The target was a DUF5710 domain-containing protein from an archaeon.

Target sequence: MTLNYKKSENIFVLKCSFSEKNQAKDTGFHWNPTKKWWWTKNVESASLFSGYANDATLEYLVEELKKIQKNRGF

Starting antibody Fv, numbered sequentially along each chain: VH: EVQLVESGGGVVQPGRSLRLSCAASEFSVESKDLHWVRQAPGKGLEWVALIQGVLNKQYYADSVKGRFTISRDNSKNTLYLQMNSLRAEDTAVYYCARIIRGPFPDPYAKAVWGQGTTVTVSS VL: EIVMTQSPAFMSATPGDKVNISCKASQDINRHLNWYQQKPGEAAIFIIQEASTLVPGISPRFSGSGYGTDFTLTINNIESEDAAYYFCLQVFNNIFTFGGGTKVEIK

Predicted complex (target, then binder):
Amino acid sequence: MTLNYKKSENIFVLKCSFSEKNQAKDTGFHWNPTKKWWWTKNVESASLFSGYANDATLEYLVEELKKIQKNRGF
Amino acid sequence: EVQLVESGGGVVQPGRSLRLSCAASEFSVESKDLHWVRQAPGKGLEWVALIQGVLNKQYYADSVKGRFTISRDNSKNTLYLQMNSLRAEDTAVYYCARIIRGPFPDPYAKAVWGQGTTVTVSS
Amino acid sequence: EIVMTQSPAFMSATPGDKVNISCKASQDINRHLNWYQQKPGEAAIFIIQEASTLVPGISPRFSGSGYGTDFTLTINNIESEDAAYYFCLQVFNNIFTFGGGTKVEIK
């Protein structure tokens, strides 16, 4: 299982096996049958899989979560 | 070198509290999955707790749930384990660890586990 | 909770032997399994990532295989320095579990 931020499309991509599909589906990722990946724009959903992210994707998640927390503090 | 260094172990009586620290060097504890693992004398390894990534979600083994709290202080680059209501069965060497999952190479692989700090709970 | 059953608990090997250590999960964990080596009085050393990927700096005499529920750590051409405890760890979910360990001795 891997989590990557795809900058060109502004989405998080979760690549997993068929046996792992319910983890993606139950957290609100959407299946793309052409690209054969699970995707979301939702930062909080993607953050549940931060343990499978590379460092660049982790840094982006941290930055985006800080923006969300700041906006909610108003 | 990337390092994890535990401290705060000691000998305490049952029902008392201790706080363990794990100082990280040459990598940031912020956003990382970080763990505590313990090993009782002559026993195998037991996973204790996780502070998960960017959401700071906390997960615990059933044996410590409600008594132990994992936390981190990003400004001090330090992981903590607050241990309350200690029992004799909590006697162990405690390791802080970075446990890697997924296929990505990790440049911090050398800082997988610290050397450990010993907690002894006895009357 | 995912239960990890490791076997054998103990084995003795002769230098040059090929050694297999088994780890079985109580449910499908895909390939999300790590292997660790622990020498007496020391912290564990990470040797195999994700069932089969050798950790950089670890001897290529170590290899891992399996997926789903059945996993194997193989030590080829075993040497005296390989005498240790070996542990599997499932990393499939956020409640992690170790196998019971395998003590390997070299005669």

Every structure and effect described here came from computational prediction, and none was measured.

The first trial was heavy-chain R101→S, in CDR-H3. The starting design could not be placed reliably on the target, so the arginine had no known partners. From what the model said, the edit likely diminished binding. The variant's position was just as uncertain, leaving no contacts to explain the loss, and the starting design remained the incumbent.

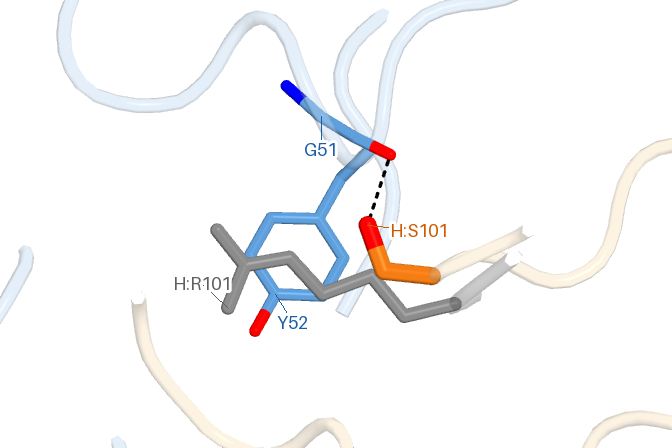
Heavy-chain R101→S with target G51 and Y52, the old side chain in gray, the new one in orange and the target's residues in blue. Dashes in these pictures mark polar contacts in a single prediction; a bond that most other predictions lack is treated as absent in the text.

Next came heavy-chain Y108→D, further along CDR-H3, where the tyrosine's contacts were likewise unknown. The result was no real shift in predicted binding. Trading an aromatic ring for a carboxylate is a large chemical change, but with neither version convincingly docked, it said little about the position. The tyrosine stayed.

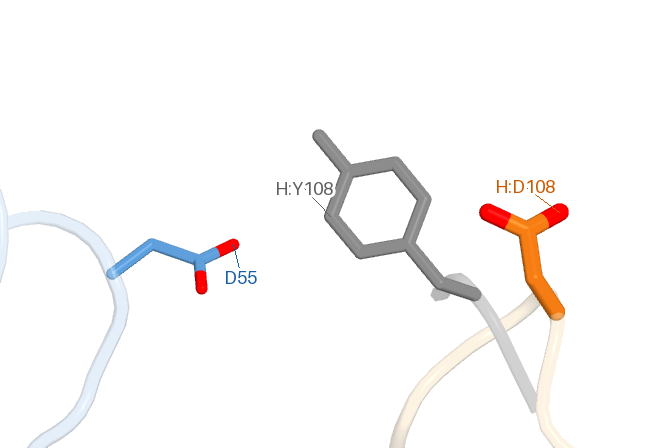
Heavy-chain Y108→D with target D55.

Heavy-chain S31→D put a negative charge in CDR-H1, replacing a serine that could not yet be assigned a partner. Introduced into the binder, it gave a predicted affinity that was compromised. The model again settled on no particular complex, so the cause was unclear, and the edit was dropped.

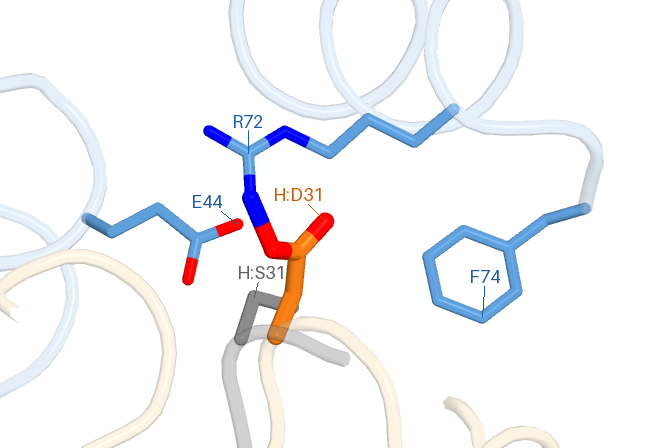
Heavy-chain S31→D with target E44, R72 and F74, the old binder laid onto the new pose.

Heavy-chain F104→N exchanged a CDR-H3 phenylalanine, also without defined contacts, for a small amide. Upon this edit, the complex was predicted to form more readily, and the variant became the incumbent. The antibody now had a credible position on the target, with the asparagine hydrogen-bonding to the backbone of target A53 and resting against target N54. An exposed stretch of backbone offers polar groups that an amide can pair with and a phenyl ring cannot, which may have helped the loop settle.

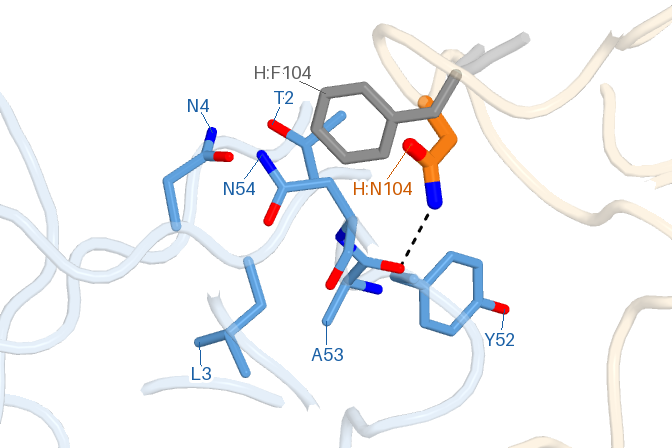
Heavy-chain F104→N with target T2, L3, N4, Y52, A53 and N54.

The following trial was heavy-chain D33→I, at a CDR-H1 aspartate that hydrogen-bonded to target S50. In the model, the variant was seemingly a much weaker binder, and it no longer docked in any dependable way. Isoleucine cannot accept a hydrogen bond and would set a branched hydrocarbon against the serine hydroxyl. The aspartate probably served as a polar anchor, and it was kept.

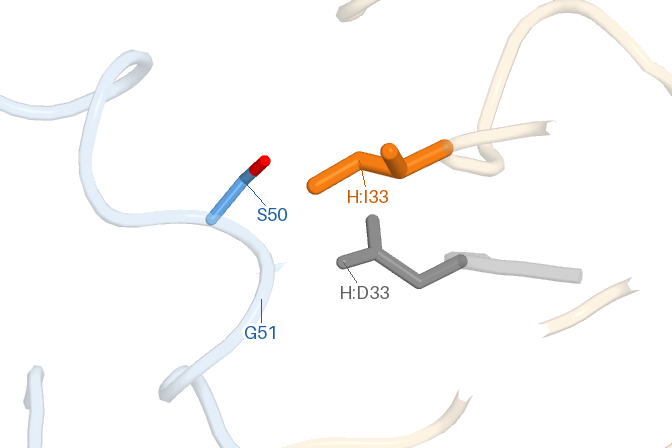
Heavy-chain D33→I with target S50 and G51.

Heavy-chain S31→L altered a serine that now lay against target L58. Set against the incumbent, the variant was predicted to bind more weakly and was not kept. The leucine did reach further along the target helix, touching L58, E59 and V62. Heavy-chain K32 also gained a salt bridge to target D55, and heavy-chain R101 met target G51. But heavy-chain D33 lost its hydrogen bond to target S50, heavy-chain V54 left target S47, and heavy-chain R98 lost its salt bridge to target D55. The extra bulk seemed to have shifted the antibody, buying local contact at the expense of more useful interactions.

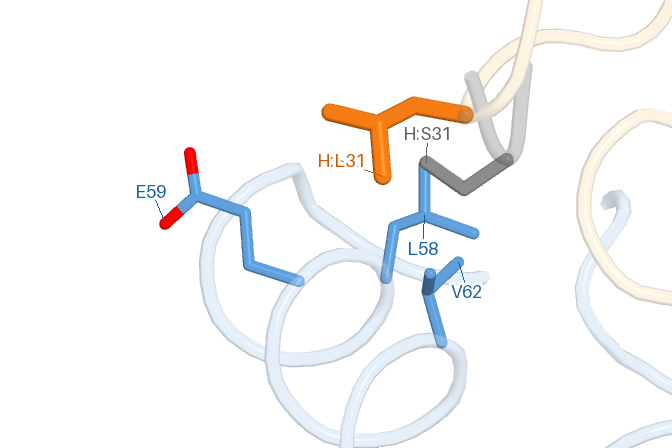
Heavy-chain S31→L with target L58, E59 and V62.

Light-chain H32→W replaced a CDR-L1 histidine that hydrogen-bonded to target E20. By the model's account, this likely weakened binding, and the histidine stayed. The variant had no trustworthy placement. Tryptophan can also donate a hydrogen bond, but its larger ring holds the donor elsewhere and may not have fitted beside the glutamate.

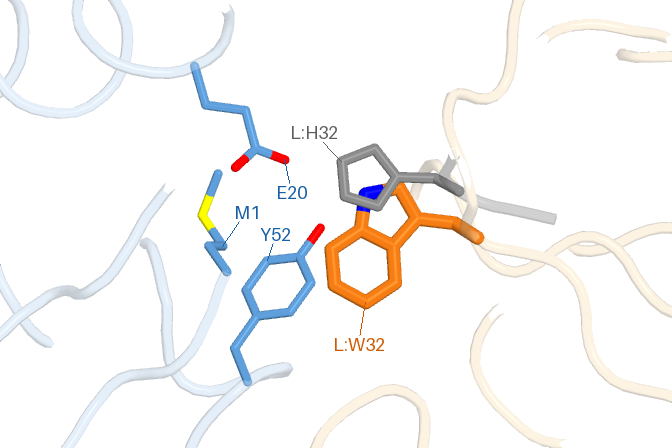
Light-chain H32→W with target M1, E20 and Y52.

Heavy-chain D106→N neutralized a CDR-H3 aspartate that sat close to the like charge of target D55. What came of it was a steep decline in predicted binding, along with the loss of a defined complex. The contacts did not explain this, since relieving a repulsion would ordinarily help. Perhaps the carboxylate supported the shape of a loop that also carried several basic residues. The incumbent stood.

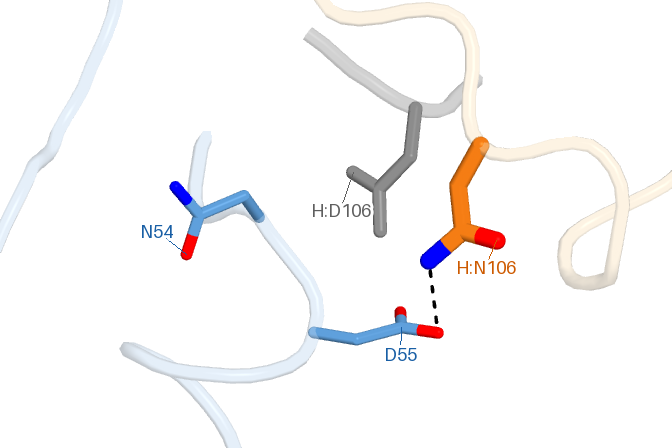
Heavy-chain D106→N with target N54 and D55.

Heavy-chain R101→T changed the arginine that, in the incumbent, leaned on target Y52. The edit left the computed affinity severely compromised, and the model could no longer place the antibody with assurance. Arginine can lay its long chain and flat, positive guanidinium group along an aromatic ring. Threonine, like the serine tried earlier, probably lacked the reach and the chemistry to stand in, and the arginine was retained.

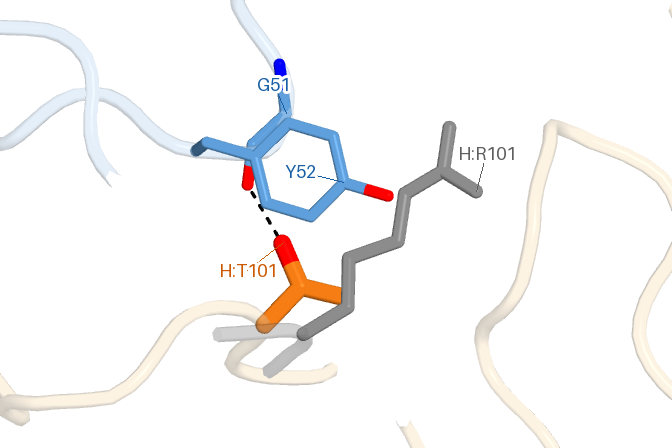
Heavy-chain R101→T with target G51 and Y52.

Heavy-chain S31→R put a long, basic side chain where the serine touched target L58. With it, the complex was predicted to form far less readily, and no reliable binding geometry emerged. Acidic, hydrophobic and basic replacements had now all fared worse than serine, which suggested that size mattered more here than charge. This edit too was set aside.

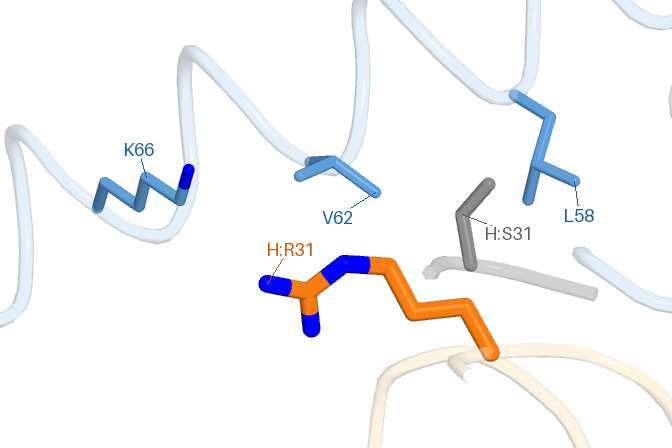
Heavy-chain S31→R with target L58, V62 and K66.

Heavy-chain G102→S added a side chain to a CDR-H3 glycine that only grazed target M1 and Y52. Modelled with the target, the variant was seemingly a stronger binder, and it took over as the incumbent. The serine lay against target Y52 and hydrogen-bonded to its backbone, while neighbouring heavy-chain P103 lost contact with target T2. A small hydroxyl side chain apparently made better use of the space, and replacing glycine may also have made the loop less flexible.

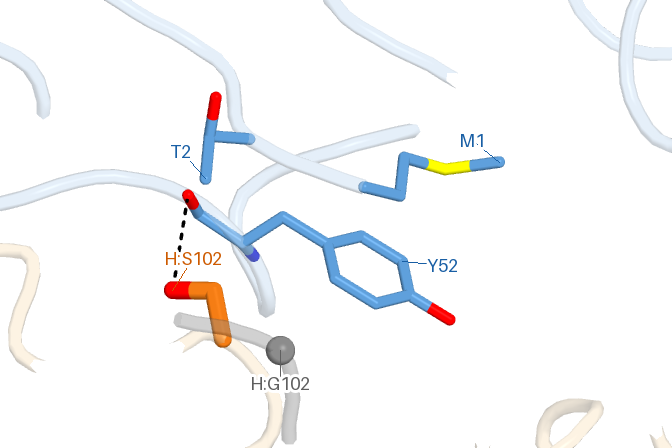
Heavy-chain G102→S with target M1, T2 and Y52.

Heavy-chain R101→D reversed the charge of the residue resting on target Y52. Compared with the incumbent, the variant was expected to bind far more weakly, and it was discarded. Its position on the target became uncertain. Aspartate is short, and its negative charge is a poor partner for the face of an aromatic ring, so it probably supplied neither of the things arginine had offered.

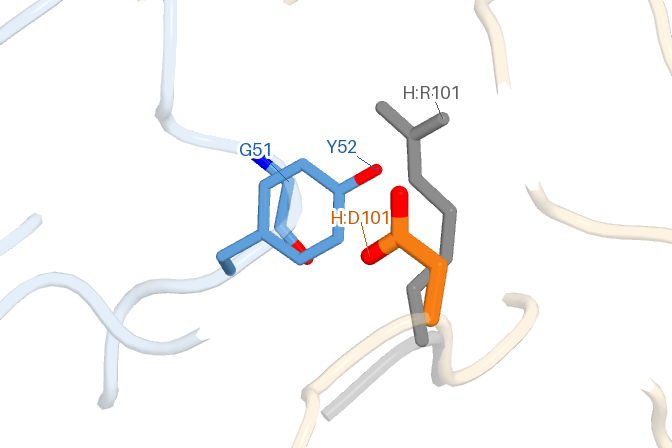
Heavy-chain R101→D with target G51 and Y52, the variant laid onto the earlier design's pose.

Heavy-chain P107→D replaced a CDR-H3 proline that had no persistent contact with the target. According to the model, the edit likely enhanced binding by a large margin, and it was carried into a new incumbent. The aspartate settled against target N54, while heavy-chain D106 gave up its contact with that residue, its hydrogen bond to the backbone of target D55 and its proximity to that residue's negative charge. Elsewhere, heavy-chain D33 drew closer to target S50 and gained a hydrogen bond to the backbone of target G51, and heavy-chain R101 formed a backbone-to-backbone hydrogen bond with the same glycine. Removing the proline's constraint plausibly let the loop reseat, so the benefit may have owed more to this rearrangement than to the aspartate's own contact.

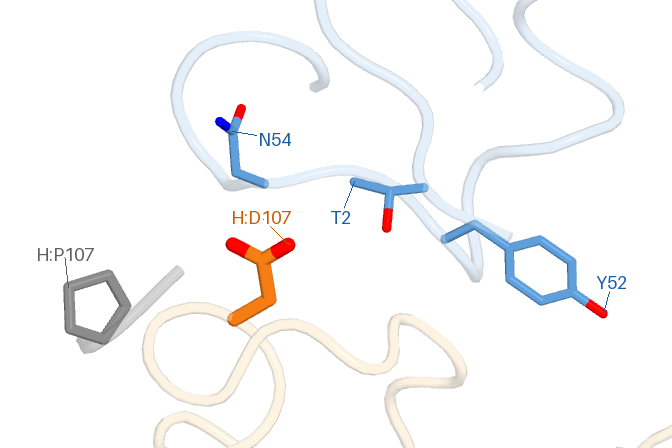
Heavy-chain P107→D with target T2, Y52 and N54, the old binder laid onto the new pose.

Heavy-chain R101→E was tried with the arginine now both bonded through its backbone to target G51 and lying on target Y52. It brought a sharp drop in predicted binding and was not adopted. The glutamate only brushed those residues, and heavy-chain D33 lost its hold on target S50 and G51. New contacts from heavy-chain K32 to target D55, and from heavy-chain V54 to target S50 and L58, did not compensate. Any of these residues could in principle make the backbone bond, so the arginine side chain had probably been holding the loop where that bond could form.

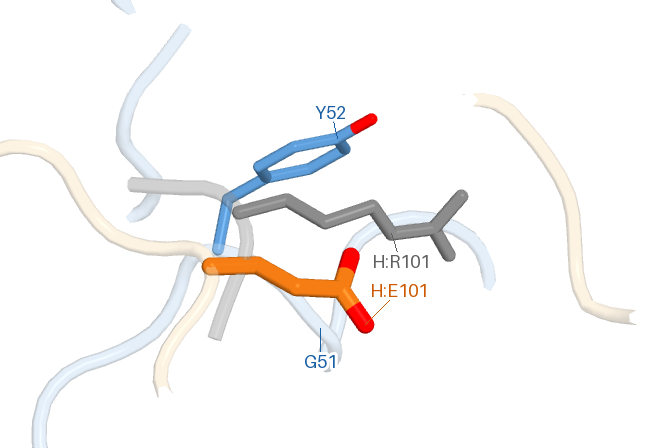
Heavy-chain R101→E with target G51 and Y52.

Heavy-chain S31→I placed a β-branched side chain at the serine adjoining target L58. The predicted affinity was badly compromised, and the variant could not be docked with any certainty. Although a nearby leucine makes a hydrophobic partner look attractive, isoleucine was, like every replacement tried here, larger than serine and probably too bulky. The incumbent was unchanged.

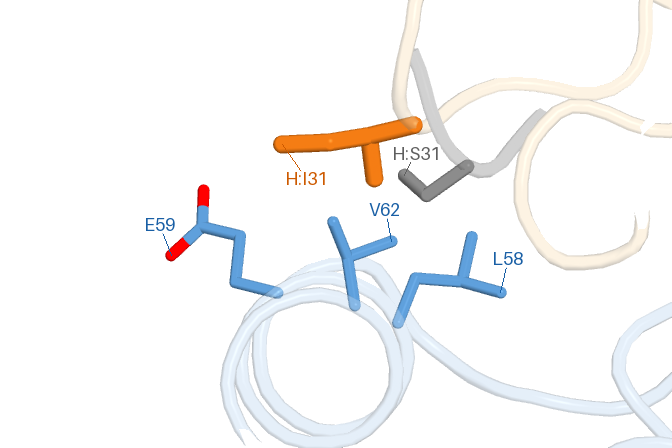
Heavy-chain S31→I with target L58, E59 and V62.

The best design overall carried heavy-chain F104→N/G102→S/P107→D, all in CDR-H3. It was predicted to bind far better than the starting antibody, with a well-defined interface.

Final sequence: VH: EVQLVESGGGVVQPGRSLRLSCAASEFSVESKDLHWVRQAPGKGLEWVALIQGVLNKQYYADSVKGRFTISRDNSKNTLYLQMNSLRAEDTAVYYCARIIRSPNPDDYAKAVWGQGTTVTVSS VL: EIVMTQSPAFMSATPGDKVNISCKASQDINRHLNWYQQKPGEAAIFIIQEASTLVPGISPRFSGSGYGTDFTLTINNIESEDAAYYFCLQVFNNIFTFGGGTKVEIK

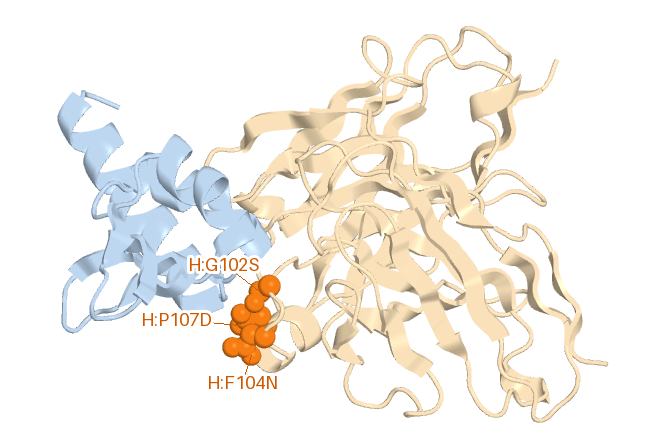
The whole final complex, with the target in pale blue, the binder in pale orange and the side chains that differ from the start as orange spheres.

Taken together, the predictions favored a binder that gripped the target from S50 to D55 with well-placed polar groups. Heavy-chain D33 supplied an acceptor for target S50 and the G51 backbone, heavy-chain R101 a long, basic side chain for target Y52, and heavy-chain S102 a small polar one beside it. Aspartate at heavy-chain 107 met target N54. Asparagine was preferred to phenylalanine at heavy-chain 104, although neither its early contacts nor the hydrogen bond from heavy-chain S102 persisted in the final model.

Around this core, light-chain H32 hydrogen-bonded to target E20 and touched target Y52, and heavy-chain 31 did best as a small serine against target L58. Other modelled contacts went untested by any edit. Salt bridges ran from heavy-chain R98 and K110 to target D55, from heavy-chain E30 to target K66, and from light-chain R31 to target E20. Heavy-chain V54 and L55 together covered target S47, L48, L61, V62 and L65 with hydrophobic side chains.

The predictions argued against extra bulk at heavy-chain 31 or light-chain 32, a hydrophobic residue at heavy-chain 33, short or acidic residues at heavy-chain 101, and proline at heavy-chain 107. They also disfavored neutralizing heavy-chain D106, at least while that proline was present, however unfavorable its charge looked.